# Side-chain swaps in a minibinder against a Rhodospirillales ParB/Sulfiredoxin domain-containing protein

Target sequence: MGIRLEERDLLDVAVEHGLKDYPFWAGAERRITDADIDRALAEERLIAPDDNRDPNTPMSAEEHAARVAWLVRHGDFRRMNLVFRNGRLCDGNHRFAACLYAGIERIRCVFMETDTVQAAAAA

Starting binder: MTRKEEVVEIVKILADGDIDSNKYLQHSEDAKNASIILVEILKNFGFSKEETKKVIIDSYKEALSKFGIDPDKFDYDYYLKYL

Co-folded model of the target and the binder:
């Protein structure tokens, strides 16, 4: 198991990991857009992390945008982290979206790699 | 710094970000993801079940005190669900 912490340029880390746009959440039938986040902010439709939602119930695209909007309004981007496992973003999809929307240039990242991927890279 | 000490520092940084970004991550998809990831990190670096529990609790207590949130009101059991 390899693990490292690095501050990265948001767009560079996004390109390196195939993150070309806002995340696509499987339970939401479509990708969110800037307009979805704009509307959530303008209408004060913000979903805080403690809304007592069933974590196994899928959120709609509008609900995902409302969660991102909450982070844009209330988050401290200097303390946010993105977590990548074997080259895939495994935690921080809403944080990544909030950073992209807000135009954040740099973000703290944690990269986790299994021994299989680590051995292949060394070869 | 030992490898295990370095891992603990990374876990503290992740817990701090979770608390700050969301003020209170209990009973959410983000809290579920955080608990799975923190347990995975510590388990894969050779922390026992009891060591993992202690590191997670201590990390969240430290983060909560920085934000002036009463650490005795935090539901640590939720973050230990996947231990």
């Amino acid at each position: 198991m390899g693990i490292r912490l690095e501050e990265r340029d948001l767009l560079d880390v996004a390109v390196e990991h195939g993150l070309k746009d806002y995340p696509f959440w499987a339970g939401a039938e479509r990708r969110i857009t800037d307009a979805d986040i704009d509307r959530a902010l303008a209408e004060e439709r913000l979903i805080a992390p403690d809304d007592n939602r069933d974590p196994n119930t899928p959120m709609s695209a509008e609900e995902h945008a409302a969660r991102v909007a909450w982070l844009v309004r209330h988050g401290d981007f200097r303390r946010m982290n993105l977590v990548f496992r074997n080259g895939r973003l495994c935690d921080g999809n809403h944080r990544f979206a909030a950073c992209l929307y807000a135009g954040i240039e740099r973000i703290r990242c944690v990269f986790m790699e299994t021994d299989t991927v680590q051995a292949a890279a060394a070869a | 710094m030992t490898r295990k000490e370095e891992v603990v520092e990374i876990v503290k940084i992740l817990a701090d970000g979770d608390i700050d970004s969301n003020k209170y991550l209990q009973h959410s998809e983000d809290a579920k993801n955080a608990s799975i990831i923190l347990v995975e990190i510590l388990k894969n670096f050779g922390f026992s079940k009891e060591e993992t529990k202690k590191v997670i609790i201590d990390s969240y207590k430290e983060a909560l005190s920085k934000f002036g949130i009463d650490p005795d009101k935090f539901d640590y059991d939720y973050y230990l669900k996947y231990l």

All structures and effects described here are computed predictions, and none has been checked by experiment.

## Design 1: D18L

Asp18, in the binder's first helix, has no consistent contact with the target. Replacing it with leucine leaves predicted affinity essentially unchanged.

Leu18 finds no partner either, so trading a charge for a hydrophobic side chain probably matters little here. The starting sequence remains the working design.

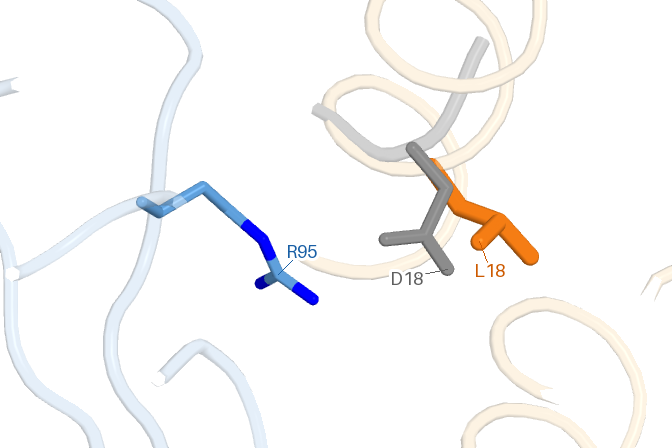
D18L near target Arg95, with the old side chain in gray, the new one in orange and target residues in blue. In every panel, a dashed line is a polar contact in that particular model; the text follows the consensus of the predictions, so the two can differ.

## Design 2: Q26H + S28L + I41W

In the binder's loop after helix 1, Gln26 has no regular partner and Ser28 rests against target Pro49. Ile41, in helix 2, sits on target Ile3 and Met112. With all three swapped, predicted affinity is much lower.

The variant cannot be placed reliably on the target, so there are no new contacts to read. Tryptophan may be too large for the space Ile41 fills, but the loop swaps could also be responsible. None is kept.

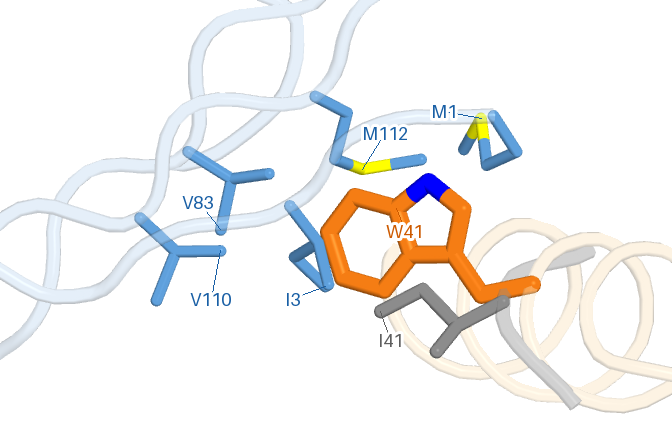
I41W overlaid on the earlier complex, with target Met1, Ile3, Val83, Val110 and Met112.

## Design 3: E29W + I37F + Y78E

On binder helix 2, Glu29 grazes target Pro55 and Ile37 lies against target Val83 and Asp91. Tyr78, in helix 4, makes no lasting target contact. Predicted affinity comes out far lower for this combination.

The binder moves on the target. Phe37 now meets Val83 and Met112, Trp29 only brushes Asp91, Glu78 has no partner, and binder Glu40 loses Met112. The larger ring at 37 may push helix 2 out of position, though it is not tested alone. The working design is unchanged.

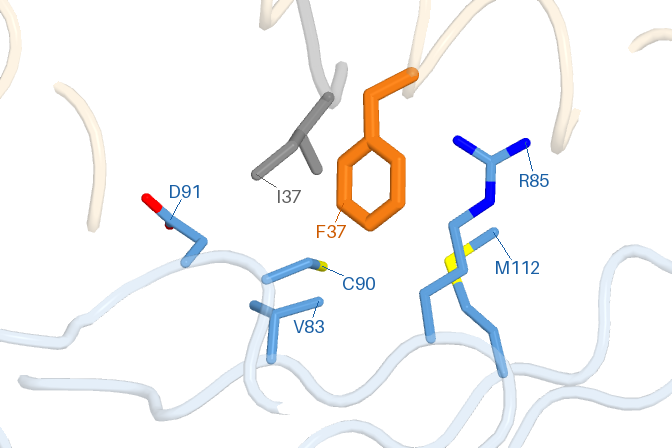
I37F with target Val83, Arg85, Cys90, Asp91 and Met112.

## Design 4: I10F + D16V + F45V

Binder Ile10, in helix 1, nestles against target Ile3, Leu5 and Val110, while Asp16 forms a salt bridge with target Arg79. Phe45, in helix 2, covers the target's Met1, Gly2 and Ile3. Together, the swaps give a much lower predicted affinity.

No dependable binding arrangement emerges. The design adds bulk at a hydrophobic contact, removes a charge pair and shrinks an aromatic side chain all at once, so the cause cannot be singled out. It is dropped.

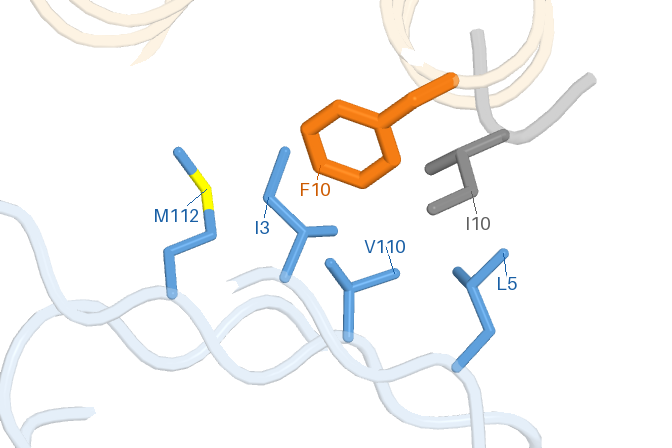
I10F with target Ile3, Leu5, Val110 and Met112.

## Design 5: G17L + K66R + F67M

Gly17, in binder helix 1, lies just within reach of target Arg79 and Asn81. In helix 3, Lys66 has no stable partner and Phe67 leans on Arg79. Predicted affinity falls steeply.

The binder docks in a different way, with Leu17 against target Val83 and Asp91, Met67 out of contact, and Arg66 beside the equally positive Arg79. Glycine may be what lets helix 1 approach so closely, and the new arginine may add repulsion. These swaps are all discarded.

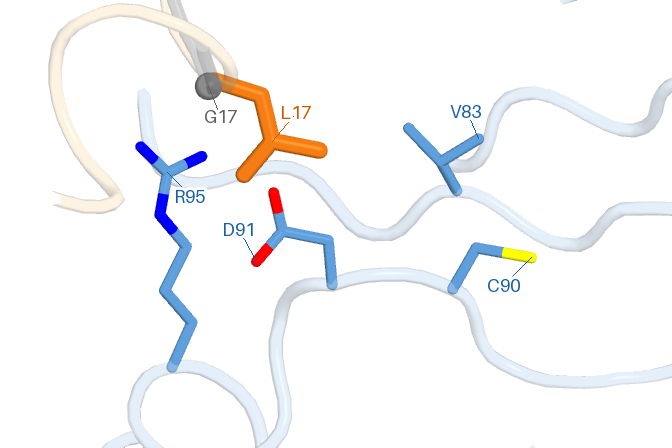
G17L, with the two binders overlaid, beside target Val83, Cys90, Asp91 and Arg95.

## Design 6: L25R

Leu25, in the loop after the binder's first helix, makes only glancing contact with target Pro49. With arginine there, predicted affinity is higher.

Arg25 lies along target Ala48 and forms a salt bridge with Asp50. Arginine seems well suited to this target loop, since its long stem can rest on a small nonpolar residue while its charged tip reaches the acid. As the only swap, it earns the credit, and this becomes the working design.

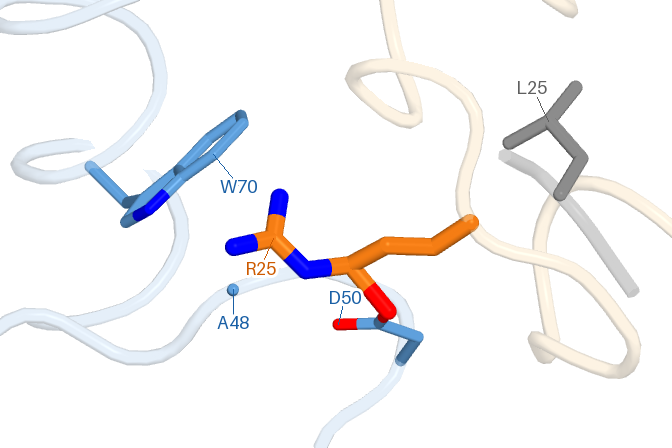
L25R, with the two binders overlaid, beside target Ala48, Asp50 and Trp70.

## Design 7: L14F

Binder Leu14, in helix 1, fits against target Asn81 and Val110. Phenylalanine in its place makes predicted affinity much lower.

The model no longer settles on a trustworthy complex. Both residues are hydrophobic, so shape is the likely problem: a broad, rigid ring may not fit where leucine does. Leu14 stays.

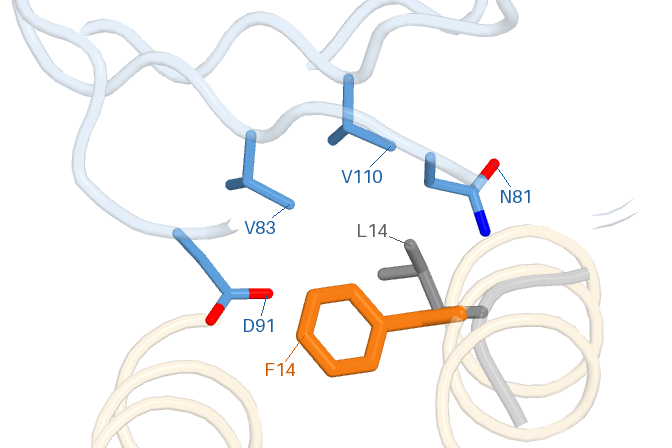
L14F with target Asn81, Val83, Asp91 and Val110.

## Design 8: D16E + N22E + D72E

Binder Asp16 pairs with target Arg79, Asn22 at the end of helix 1 skims target Pro49, and the loop residue Asp72 has no regular target contact. Changing all three to glutamate lowers predicted affinity.

Glu16 keeps the salt bridge and also lies along Arg79, Glu22 hydrogen bonds to target His74, and Glu72 remains unpaired. Binder Ser28 loses a contact with target Asp50. The contacts mostly look favorable and do not really explain the decline. The working design stays as it is.

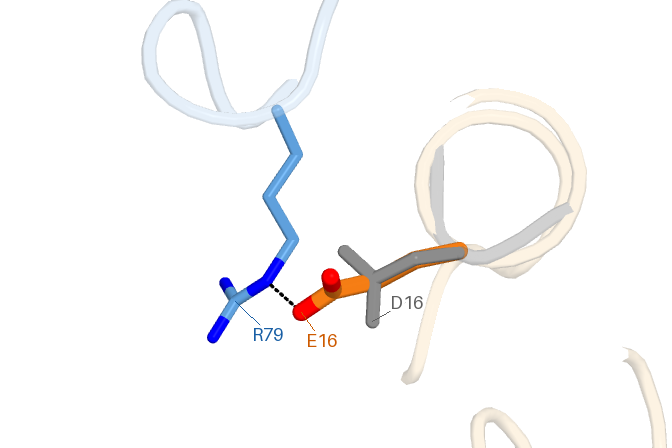
D16E with target Arg79.

## Design 9: I37K

In the working design, Ile37 on helix 2 rests against target Asp91. Swapping in lysine sends predicted affinity far lower.

Lys37 does form a salt bridge with Asp91, but the binder slides. Its Asn22 gains target Pro49, while Ser28 loses Asp50 and Glu40 loses Met112. Target Val83 and Met112 make this neighborhood partly hydrophobic, and the new charge pair probably cannot repay the cost of putting lysine there. Ile37 is retained.

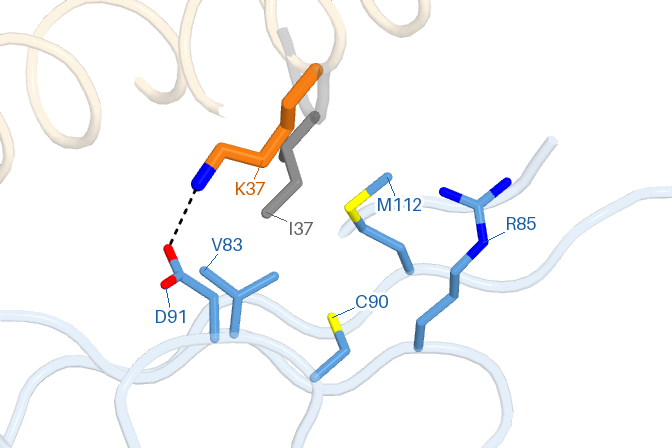
I37K with target Val83, Arg85, Cys90, Asp91 and Met112.

## Design 10: D16E + E40R + F67Y

Binder Asp16 and Phe67 both engage target Arg79. Glu40, in helix 2, forms a salt bridge with target Arg85 and touches Met112. The result is a much lower predicted affinity.

The binder adopts another orientation, in which Arg40 meets target Met1, Tyr67 moves to Pro49 and Trp70, and Glu16 hardly reaches Arg79 or Asn81. Reversing the charge opposite Arg85 is a plausible cause, although the other swaps may contribute. Nothing is carried forward.

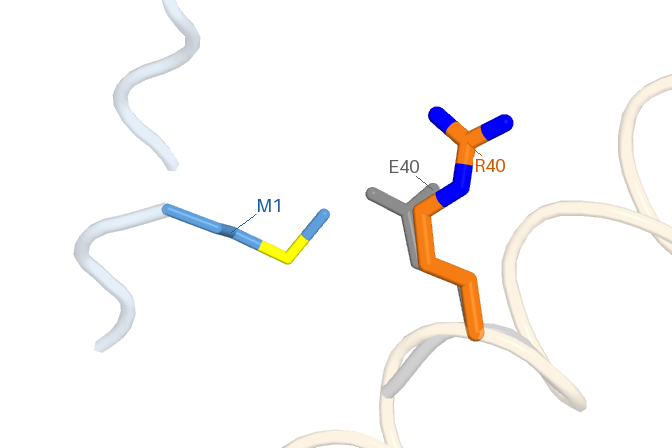
E40R, with the two binders overlaid, beside target Met1.

## Design 11: D16E + N44S + F45N

Binder Asp16 holds its salt bridge to target Arg79. At the end of helix 2, Asn44 touches target Met1, and Phe45 spans Met1, Gly2 and Ile3. Predicted affinity is higher with these three swaps.

Glu16 lies along Arg79 and keeps the charge pair. Ser44 still touches Met1 and adds a hydrogen bond between their backbones, while Asn45 only brushes Met1 and Ile3. Binder Glu40 also gains contact with Met1.

Smaller side chains may let the target's N-terminus settle closer to helix 2. No swap is isolated, however, and D16E also appears in designs 8 and 10, so the gain belongs to the set. All three join Arg25 in the working design.

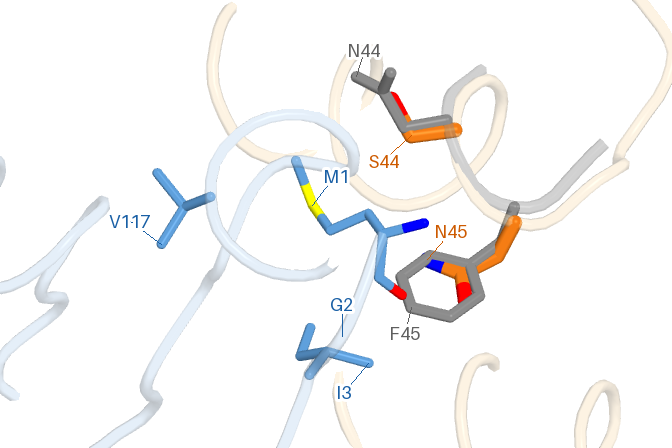
N44S + F45N with target Met1, Gly2, Ile3 and Val117.

## Design 12: I13E + E16D + R25P

Ile13, in binder helix 1, sits against target Leu5 and Arg108. Glu16 pairs with target Arg79, and Arg25 contacts target Ala48, Pro49 and Asp50. Here predicted affinity drops sharply.

Glu13 still touches Leu5, bridges to Arg108 and makes a backbone-mediated hydrogen bond with Asn81. Asp16 keeps only the salt bridge, and Pro25 leaves the target. Binder Asp20 loses Arg79, and Lys23 gives up a hydrogen bond to the His74 backbone while gaining Asp50. Losing Arg25 probably hurts, given design 6, and an acid beside Leu5 may too. The swaps are not adopted.

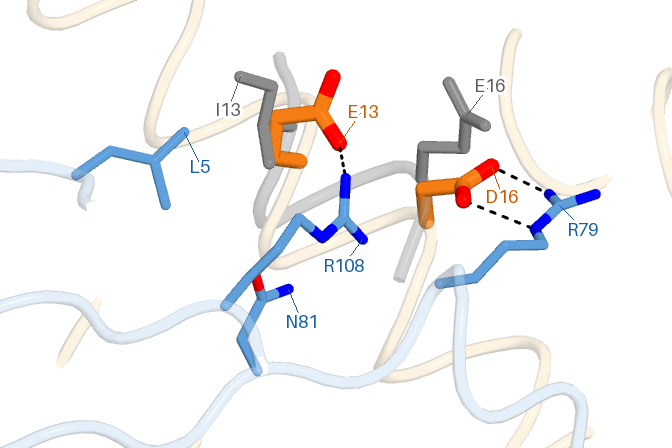
I13E + E16D with target Leu5, Arg79, Asn81 and Arg108.

## Design 13: I41V

Binder Ile41 reaches from helix 2 to target Ile3 and Met112. Valine is just one carbon smaller, and with it predicted affinity is far lower.

Val41 keeps Ile3 but misses Met112, and the whole binder moves. Its Ile13 loses target Arg108, Leu14 loses Asn81 and Lys23 loses Trp70. A close fit at 41 seems to help position distant parts of the interface, so isoleucine stays.

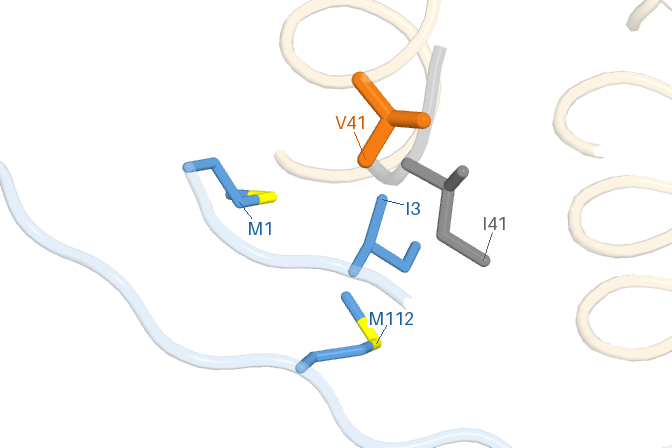
I41V with target Met1, Ile3 and Met112.

## Design 14: E16R

Binder Glu16 lies along target Arg79 and pairs with its charge. Arginine at this position gives a lower predicted affinity.

The salt bridge is replaced by neighboring positive charges, which likely repel. Binder Asn33 gains a hydrogen bond to target Asp91, but Lys23 loses its packing with His74 and Ser44 loses the backbone bond to Met1. The working design keeps Glu16.

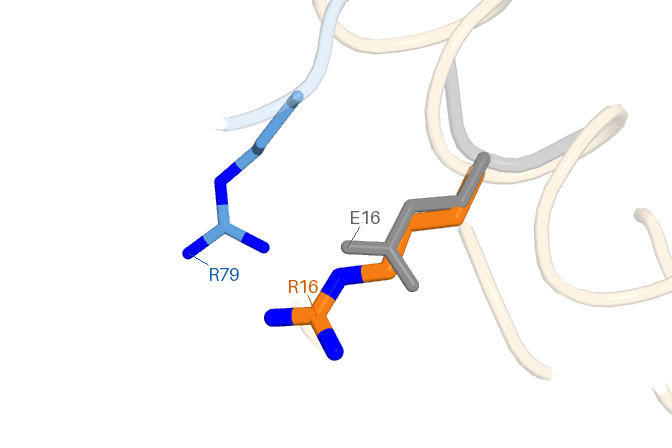
E16R with target Arg79.

## Design 15: E16S + R25K + E40Q

Binder Glu16, Arg25 and Glu40 form salt bridges with target Arg79, Asp50 and Arg85, respectively. Arg25 also touches Ala48 and Pro49, and Glu40 touches Met1 and Met112. Predicted affinity ends up much lower.

The binder sits quite differently, with Ser16 unengaged, Lys25 just grazing target Pro55 and Gln40 just grazing Met1. The charge pairs are gone, even though lysine is still positive. Their combined loss is the likely reason, and the design is set aside.

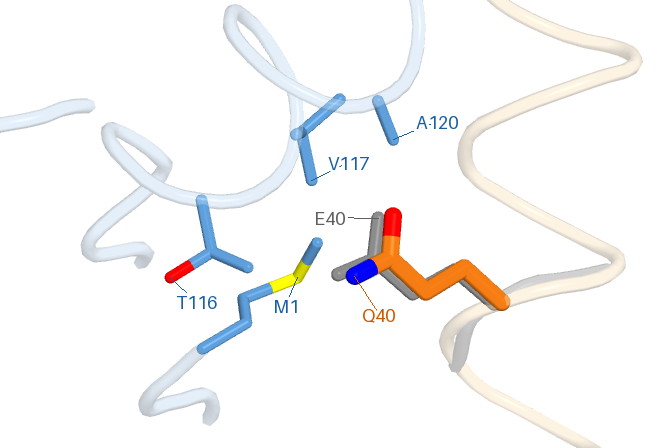
E40Q, with the two binders overlaid, beside target Met1, Thr116, Val117 and Ala120.

## Design 16: E40I

Binder Glu40 touches target Met1 and Met112 while pairing with Arg85. Isoleucine here leads to a large fall in predicted affinity.

Ile40 makes only marginal contact with those residues, and a new hydrogen bond from binder Arg3 to the Met1 backbone does not compensate. Glutamate probably works because its stem lies against the methionines while its tip reaches the arginine. The shorter, branched isoleucine does neither job well, and Glu40 is kept.

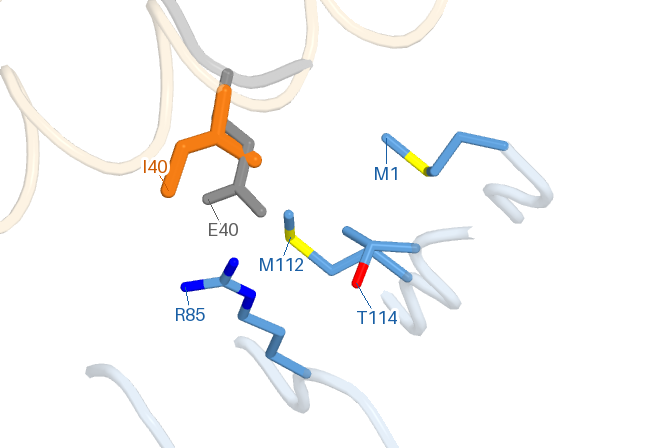
E40I with target Met1, Arg85, Met112 and Thr114.

## The resulting binder

The best design overall is design 11, which carries D16E + L25R + N44S + F45N and has a much higher predicted affinity than the start. Its interface is modelled with confidence.

Final sequence: MTRKEEVVEIVKILAEGDIDSNKYRQHSEDAKNASIILVEILKSNGFSKEETKKVIIDSYKEALSKFGIDPDKFDYDYYLKYL

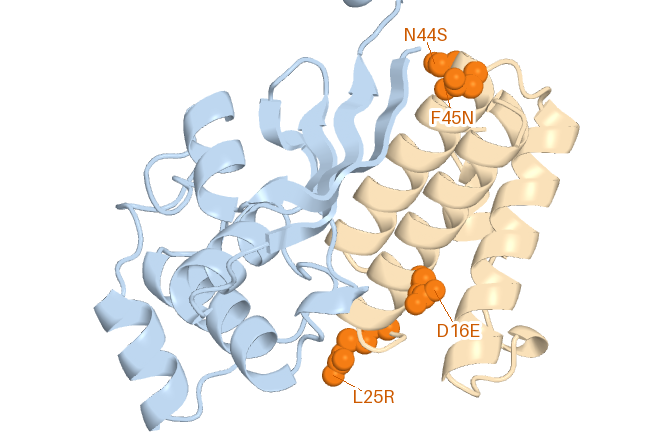
The final complex, with the target in pale blue, the binder in pale orange and the side chains that differ from the start as orange spheres.

## What this target wants

The predictions favor closely fitted aliphatic side chains against the target's strands. Binder Ile10, Ile13, Leu14, Ile37 and Ile41 cover a surface that includes target Ile3, Leu5, Val83, Val110 and Met112. Single swaps argue against a ring at 14, lysine at 37 and even slight trimming at 41. Evidence at 10 and 13 comes only from combined swaps.

Around that patch, the predictions favor matched charges: an acid at binder 16 for target Arg79, arginine at 25 for Asp50, and glutamate at 40 for Arg85. Small polar residues at 44 and 45 suit the target's N-terminus, at least alongside Glu16. Binder Arg3 bonding to the target's Ile3 backbone, Lys23 against Trp70 and His74, Asp30 paired with Arg67, and Phe67 on Arg79 also feature in the interface, though none is tested alone.

The main things to avoid are extra bulk in the hydrophobic patch, a positive charge facing Arg79, and giving up a well-fitted isoleucine for a new salt bridge.